# Side-chain swaps in a nanobody against a Nitrospirota nucleotidyltransferase domain

The target was a polymerase beta nucleotidyltransferase domain-containing protein from Nitrospirota, and the starting binder was a 124-residue nanobody. Every structure and binding outcome here was computed, not measured.

Target sequence: MKLTGIQMLQLDNFASRNNIRFIVLFGSQTQALSQEGSDYDIAVSLKGGKSFMSDFDVYSQILDGLSTILQIAYEKIDLTDLDNANILLRYEVTCRGKLLYGDELEYLELKSFAYRDYIDAKRLFDLERDLIGKRQKMILESLDKIISK

Starting nanobody: EVQLVESGGGLVQPGGSLRLSCAASGRTDNTYIMGWYRQAPGKGRELVAGINIAKDYIGYADSVKGRFTISRDNAKNTLYLQMNSLRPEDTAVYYCAFKIEDIDSSGITIETYWGQGTLVTVSS

The two are predicted to dock like this:
Amino acid sequence: MKLTGIQMLQLDNFASRNNIRFIVLFGSQTQALSQEGSDYDIAVSLKGGKSFMSDFDVYSQILDGLSTILQIAYEKIDLTDLDNANILLRYEVTCRGKLLYGDELEYLELKSFAYRDYIDAKRLFDLERDLIGKRQKMILESLDKIISK
Amino acid sequence: EVQLVESGGGLVQPGGSLRLSCAASGRTDNTYIMGWYRQAPGKGRELVAGINIAKDYIGYADSVKGRFTISRDNAKNTLYLQMNSLRPEDTAVYYCAFKIEDIDSSGITIETYWGQGTLVTVSS
């Protein structure tokens, strides 16, 4: 994903008004050849440590802003709460994601902690990685059934 | 373009129940968020409950969690709020809101439509 200068300014203003610490694009849309129709995985962290997922009004405002600024349809955006993400998800977001907004020095610190936590628990993550792959397949099959109804 | 009509408000004793309905008409295609808001006298409008219909994600305000249930019918034209164990502090005008995404060649815009409100009074 490449943002225009106008989009970057809009995102900066939006994030400042909403007390956002980080916005991170991760998942398949960080690849050079992303498929049309795949969702955009976007992780968000708020300043002050409160989860935006615990407040639907905040969740809705973030979804609105990201949809209009990034020009991505709301149904294609999967929001992830970075502040309550588990160790594996935090590693995926910070170490494989692209930072769209946030202080780079603070983000490098978060990335270092996420990496250290992941390495400390690697044996468990190898098992969970296999189970996550199976779960992702089941989720895709479930979505196909819902769409086909 | 979209008209929302709330109903089901009234006077109820503490501990009682009410079921609010919000009937939508007009262009409801591309609705992505449906919600209930309330405004008590002298206070700002606050979210009570909301649904992201594309992700089947539902959120509640802490003050109503476990007591209120938001739902919608399969046709996606009617939104409900089941309010149980009502308290005097739940007294407010309740509004439904639909957020609709409009996608055209010039980009994506979001419009929010509000109903007229229905009064809920909880008093002994």
């Amino acid at each position: 994903m490449k943002l225009t200068g106008i989009q970057m300014l809009q995102l900066d203003n939006f994030a400042s008004r909403n007390n956002i610490r980080f916005i991170v694009l991760f998942g398949s849309q960080t690849q050079a050849l992303s498929q049309e129709g795949s969702d955009y995985d976007i992780a968000v962290s708020l300043k002050g440590g409160k989860s935006f997922m615990s407040d639907f009004d905040v969740y809705s405002q973030i979804l609105d802003g990201l949809s209009t600024i990034l020009q991505i349809a709301y149904e294609k955006i999967d929001l992830t709460d970075l502040d309550n993400a588990n160790i594996l998800l935090r590693y995926e977001v910070t170490c494989r994601g692209k930072l769209l907004y946030g202080d780079e020095l603070e983000y490098l610190e978060l990335k270092s902690f996420a990496y250290r936590d992941y390495i400390d628990a690697k044996r468990l993550f190898d098992l969970e990685r296999d189970l996550i792959g199976k779960r992702q397949k089941m989720i895709l099959e479930s979505l196909d059934k819902i769409i086909s109804k | 373009e979209v008209q929302l009509v709330e109903s089901g408000g009234g006077l109820v004793q503490p501990g009682g129940s009410l079921r609010l309905s919000c009937a939508a008409s007009g262009r409801t295609d591309n609705t992505y968020i449906m919600g209930w808001y309330r405004q008590a006298p002298g206070k700002g409008r606050e979210l009570v409950a909301g649904i992201n219909i594309a992700k089947d994600y539902i959120g509640y305000a802490d003050s109503v969690k476990g007591r209120f249930t938001i739902s919608r019918d399969n046709a996606k034209n009617t939104l409900y709020l089941q309010m149980n164990s009502l308290r005097p502090e739940d007294t407010a005008v309740y509004y439904c809101a639909f957020k609709i995404e409009d996608i055209d060649s010039s980009g994506i815009t979001i419009e929010t439509y509000w109903g007229q409100g229905t009064l809920v009074t909880v008093s002994s």

Numbering runs sequentially along each chain, not by an antibody scheme. The nanobody sat across a largely helical patch of the target. CDR1 reached target L63, D64 and Y74, while CDR2 spanned target M53, F56, Y59 and the stretch around E75. CDR3 covered target D64, T68 and the Q71–A73 loop, and framework L47 rested against target F56 and D57.

Each mutant was compared with the parent, meaning the best design up to that point. Swaps always refer to nanobody residues.

## 1. Y32A+K55G

In CDR1, Y32 lay against target L63 and Y74 and hydrogen-bonded to D64. In CDR2, K55 formed salt bridges with target D39 and D78 and a hydrogen bond to the E75 backbone.

Applied to the parent, Y32A+K55G was predicted to disfavor binding strongly, and it was dropped. No reliable pose emerged. Stripping both long side chains probably cost too much contact, though their shares could not be separated.

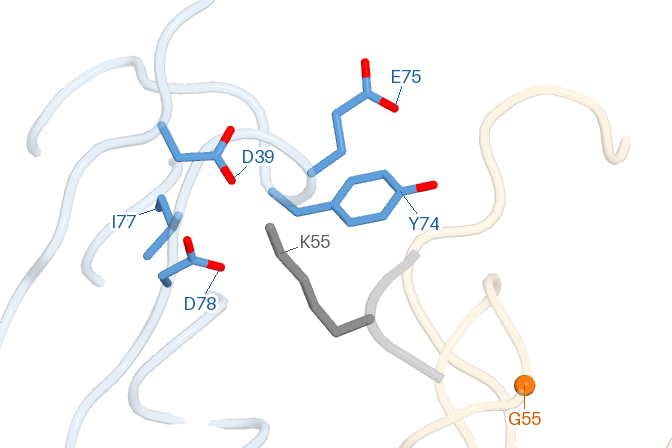
K55G overlaid on the parent's pose, with the old side chain gray, the new residue orange, and target D39, Y74, E75, I77 and D78 blue. Each close-up shows one of several predicted models, with close polar atoms joined by dashes; the text counts only contacts that most of the models share.

## 2. N30D+Y32F+G50F

N30 in CDR1 only grazed target Y74, and G50 in CDR2 grazed target F56. Y32 touched target L63, D64 and Y74.

These swaps rendered the binder less potent in the prediction, so the parent stayed. The placement was uncertain. Phenylalanine lacks the hydroxyl that could bond to target D64, but added bulk at position 50 or charge at 30 may also have mattered.

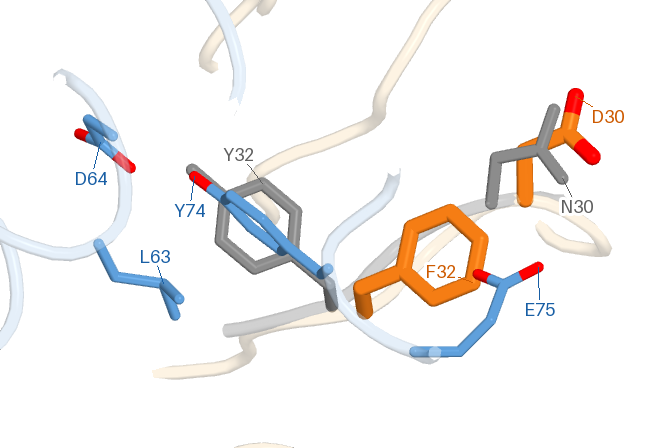
Y32F and N30D beside target L63, D64, Y74 and E75.

## 3. Y32I+G50N

This mutant also changed Y32, with its hydrogen bond to target D64, and G50, at the edge of target F56.

Carrying Y32I+G50N, the binder was expected to attach far less firmly, and it was set aside. The model gave no dependable pose. Isoleucine offers neither a ring nor a hydroxyl, and asparagine may have crowded a spot suited to glycine.

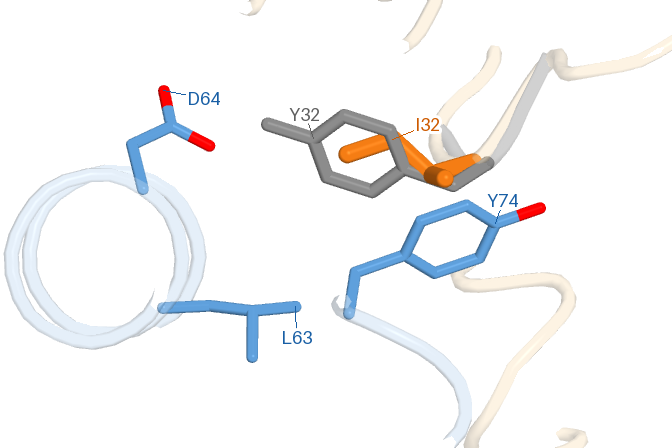
Y32I overlaid on the parent's pose near target L63, D64 and Y74.

## 4. G50D+K55F

G50 had marginal contact with target F56, while K55 paired with target D39 and D78.

Under G50D+K55F, predicted binding was much worse, and neither swap was kept. No convincing complex formed. Phenylalanine cannot supply lysine's polar contacts, and aspartate would put a charge beside the target's F56 ring; either could have been costly.

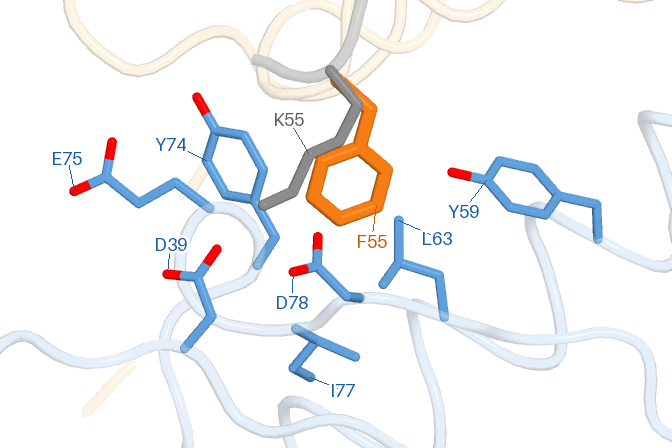
K55F overlaid on the parent's pose among target D39, Y59, L63, Y74, E75, I77 and D78.

## 5. N52D+A54P

In CDR2, N52 hydrogen-bonded to target Y59, and A54 sat against target Y74 and E75.

With N52D+A54P, the nanobody was modelled as a tighter binder and became the new parent. D52 nestled against target F56, Y59 and Y74, hydrogen-bonding to both tyrosines, while P54 kept alanine's contacts. Binder K55 gained a bond to the target I77 backbone but lost its bridge to D39, and binder K99 lost a bond to target S60. A carboxylate accepts hydrogen bonds well from tyrosine, and proline may have stiffened the loop, but neither swap was tested alone.

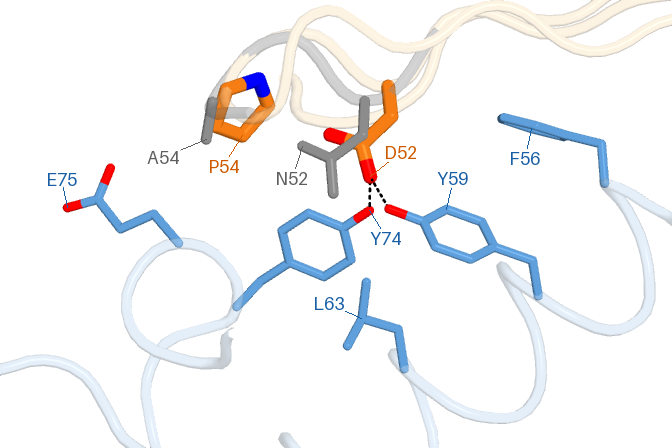
N52D and A54P beside target F56, Y59, L63, Y74 and E75.

## 6. D29S+Y57R+S106R

D29 in CDR1 and S106 in CDR3 had no steady target contact. Y57 in CDR2 lay against target M53, F56 and Y59 and hydrogen-bonded to the M53 backbone.

The binder bearing these swaps outperformed the parent in predicted binding, and all three were carried forward. R57 kept the backbone bond and touched target Y59, while S29 and R106 made no lasting contact. Binder D52 lost its hold on target Y59. The contacts did not explain the gain, although the added positive charge may have suited this fairly acidic patch.

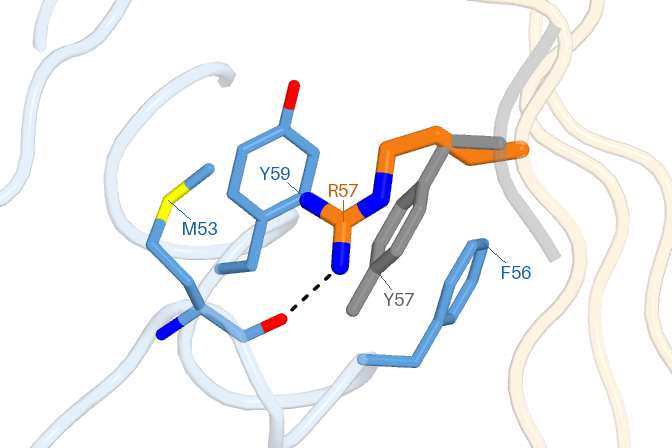
Y57R beside target M53, F56 and Y59.

## 7. K99Y

K99 in CDR3 formed a salt bridge with target D64.

Applied to the parent, K99Y was computed to disfavor binding heavily and was discarded. The nanobody found no trustworthy pose. This lone swap implicated position 99 directly, probably because a bulky, neutral ring could not replace the charge pair.

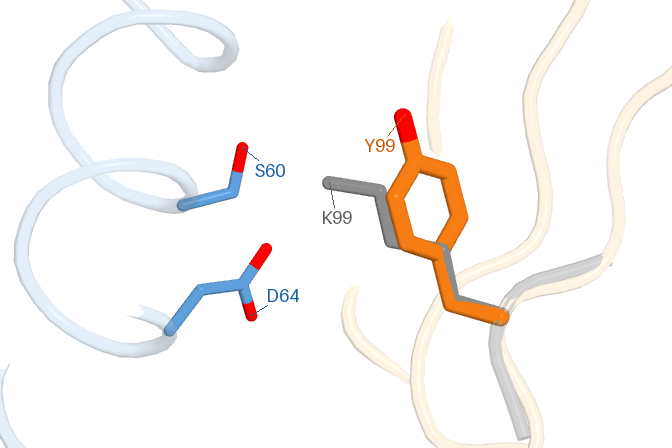
K99Y overlaid on the parent's pose near target S60 and D64.

## 8. P54I+I108L

P54 touched target Y74 and E75. I108 in CDR3 lay along target Q71, I72 and A73, with its backbone hydrogen-bonded to Q71.

P54I+I108L left the binder's predicted potency about the same, and the parent was retained. I54 touched the same residues as proline, and L108 kept the backbone bond while shifting toward target S67, T68 and A73. Binder D52 regained target Y59, and binder Y32 lost its packing against target D64. Both sites seemed to tolerate another nonpolar shape, unless opposing effects cancelled.

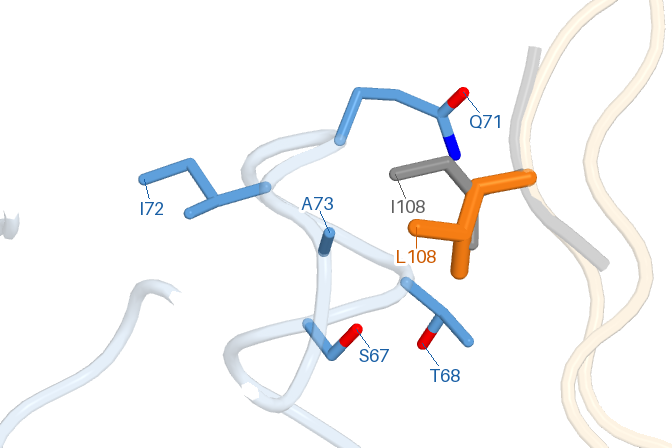
I108L beside target S67, T68, Q71, I72 and A73.

## 9. Y32E+R57S

Y32 bonded to target D64 and leaned on Y74. R57 bonded to the target M53 backbone and touched Y59.

Carrying Y32E+R57S, the binder was predicted to hold on much less firmly, so the parent stood. Its position could not be established. Glutamate would probably repel target D64, and serine may have been too short to reach M53.

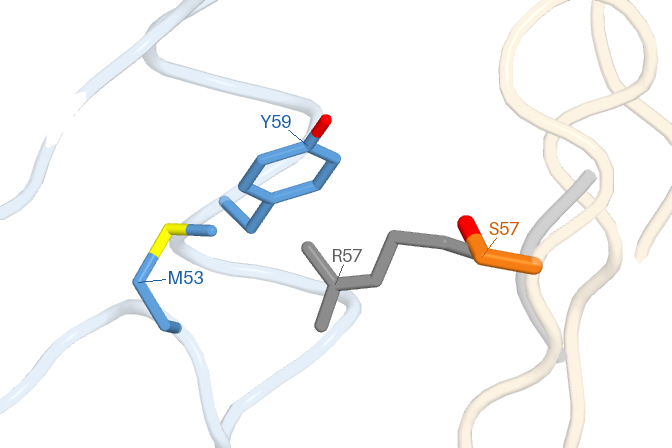
R57S overlaid on the parent's pose near target M53 and Y59.

## 10. D56S+R57F+I108V

D56 in CDR2 had no steady target contact. R57 reached target M53 and Y59, and I108 covered the target's Q71–A73 loop.

Under these swaps, modelled binding was worse, and none was adopted. S56 stayed out of contact. F57 lay against target F56 and Y59 without the M53 backbone bond, and V108 retained only target Q71. Binder D52 recovered target Y59, but the missing bond and reduced loop coverage plausibly outweighed that.

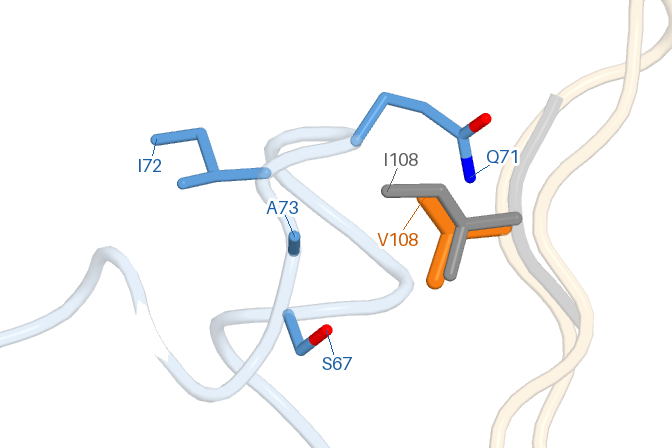
I108V beside target S67, Q71, I72 and A73.

## 11. K55R

K55 touched target Y74, bonded to the backbones of E75 and I77, and formed a salt bridge with D78.

With K55R alone, the nanobody was a tighter binder by prediction and replaced the parent. R55 lay against target L63 and Y74 and bonded to the Y74 and I77 backbones. Binder I33 gained contact with target Y74, and binder D52 bonded to target Y59 again. The D78 bridge disappeared, so the benefit probably came from arginine's broad, flat end, which can pack and donate hydrogen bonds at once.

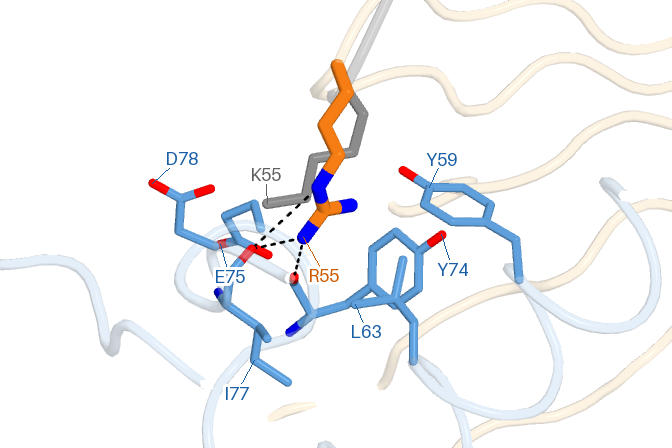
K55R among target Y59, L63, Y74, E75, I77 and D78.

## 12. Y32F+G59E+I110P

Y32 engaged target D64 and Y74, and G59 in CDR2 skimmed target F56. I110 in CDR3 rested on target D64 and T68.

The binder bearing these swaps fell far below the parent in predicted binding and was dropped. The pose shifted: F32 kept only target Y74, E59 met target F56, and P110 scarcely reached D64 and T68. Binder R55 lost target L63, and binder I108 stopped packing against target Q71. Loosening the grip around target D64 was a likely cause, though no single swap could be blamed.

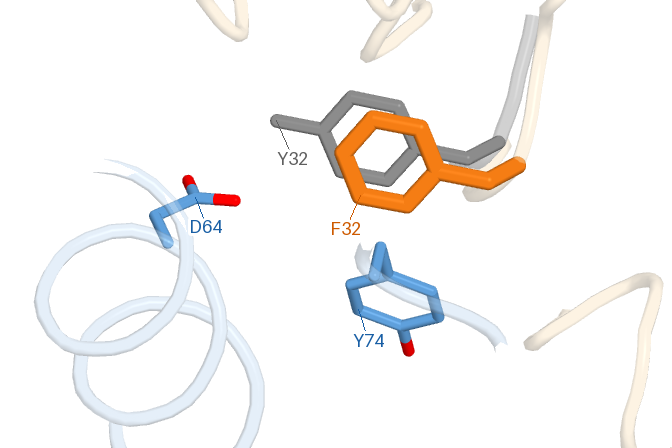
Y32F beside target D64 and Y74.

## 13. Y32W+R55E+G107D

Y32 contacted target D64 and Y74, while R55 touched target L63 and bonded to the Y74 and I77 backbones. G107 in CDR3 brushed target Q71.

Applied to the parent, the combination was expected to disfavor binding sharply and was not kept. No credible pose resulted. Glutamate cannot donate arginine's hydrogen bonds and would sit near acidic target residues. Tryptophan's bulk or the new aspartate may have added to the cost.

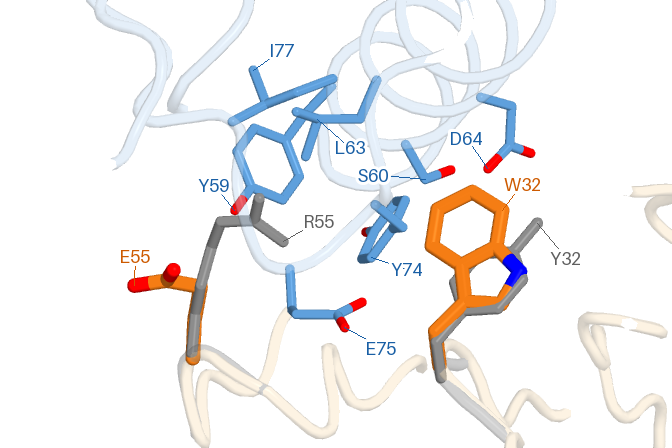
R55E and Y32W overlaid on the parent's pose among target Y59, S60, L63, D64, Y74, E75 and I77.

## 14. R57E

R57 lay against target M53 and Y59 and bonded to the M53 backbone.

R57E rendered the binder far less potent in the model, leaving the parent in place. The docking was unresolved. Tyrosine and arginine can both donate a hydrogen bond to a backbone carbonyl, whereas glutamate cannot, and its negative charge probably compounded the loss.

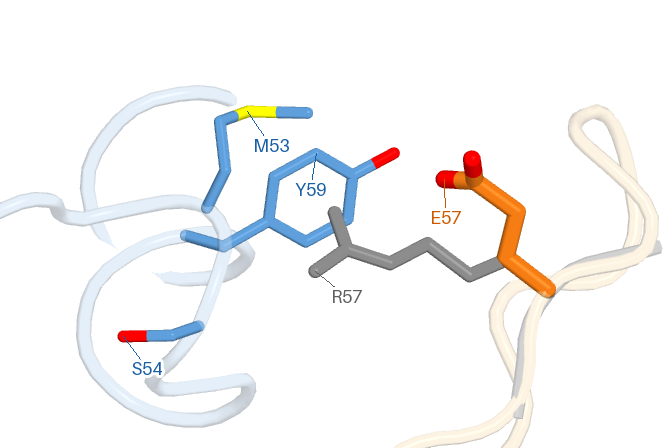
R57E overlaid on the parent's pose near target M53, S54 and Y59.

## 15. K99N

K99 still held its salt bridge with target D64.

Carrying K99N, the binder was predicted to attach far less firmly, and the swap was rejected. The nanobody took a different pose, with N99 hydrogen-bonded to target S112. Since small and large neutral replacements both fared poorly, lysine's charge and reach probably helped fix the original orientation.

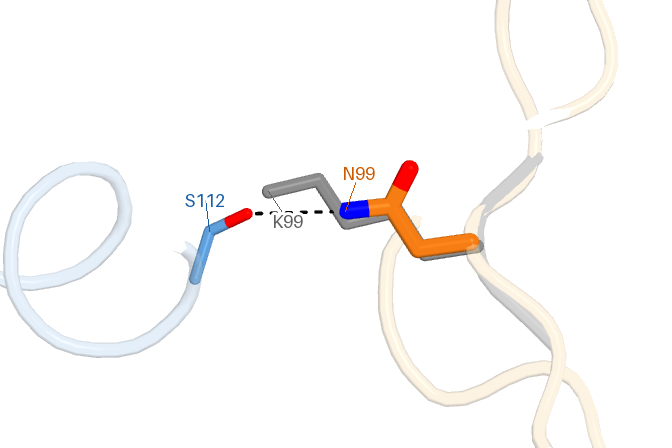
K99N near target S112, with the parent overlaid on the mutant's pose.

## What the predictions favor

The best design was mutant 11, carrying D29S+N52D+A54P+K55R+Y57R+S106R. Its predicted binding was far better than the starting nanobody's, with moderate confidence in the interface.

Final nanobody: EVQLVESGGGLVQPGGSLRLSCAASGRTSNTYIMGWYRQAPGKGRELVAGIDIPRDRIGYADSVKGRFTISRDNAKNTLYLQMNSLRPEDTAVYYCAFKIEDIDSRGITIETYWGQGTLVTVSS

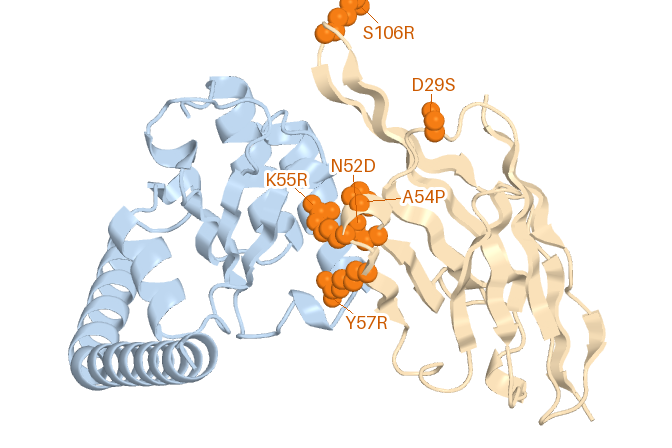
The final complex, with the target pale blue, the nanobody pale orange, and side chains differing from the start as orange spheres.

The predictions favored long, positive hydrogen-bond donors at three binder positions, each supported by single swaps: K99 facing target D64, R55 facing the Y74 and I77 backbones, and R57 facing the M53 backbone.

Evidence elsewhere came from combined swaps. It favored tyrosine at binder position 32, linking target D64 and Y74, and aspartate at 52, bonding to target Y59 and Y74. Nonpolar residues suited the rest: proline or isoleucine at 54, isoleucine or leucine at 108, and isoleucine at 110. Binder I33, L47 and E101 also contacted the target but were never varied.

The changes to avoid were neutral replacements for K99, acidic residues at 55 or 57, and loss of the donor at 57. Every mutant that replaced Y32 or enlarged G50 also had weaker predicted binding, although those swaps were never isolated.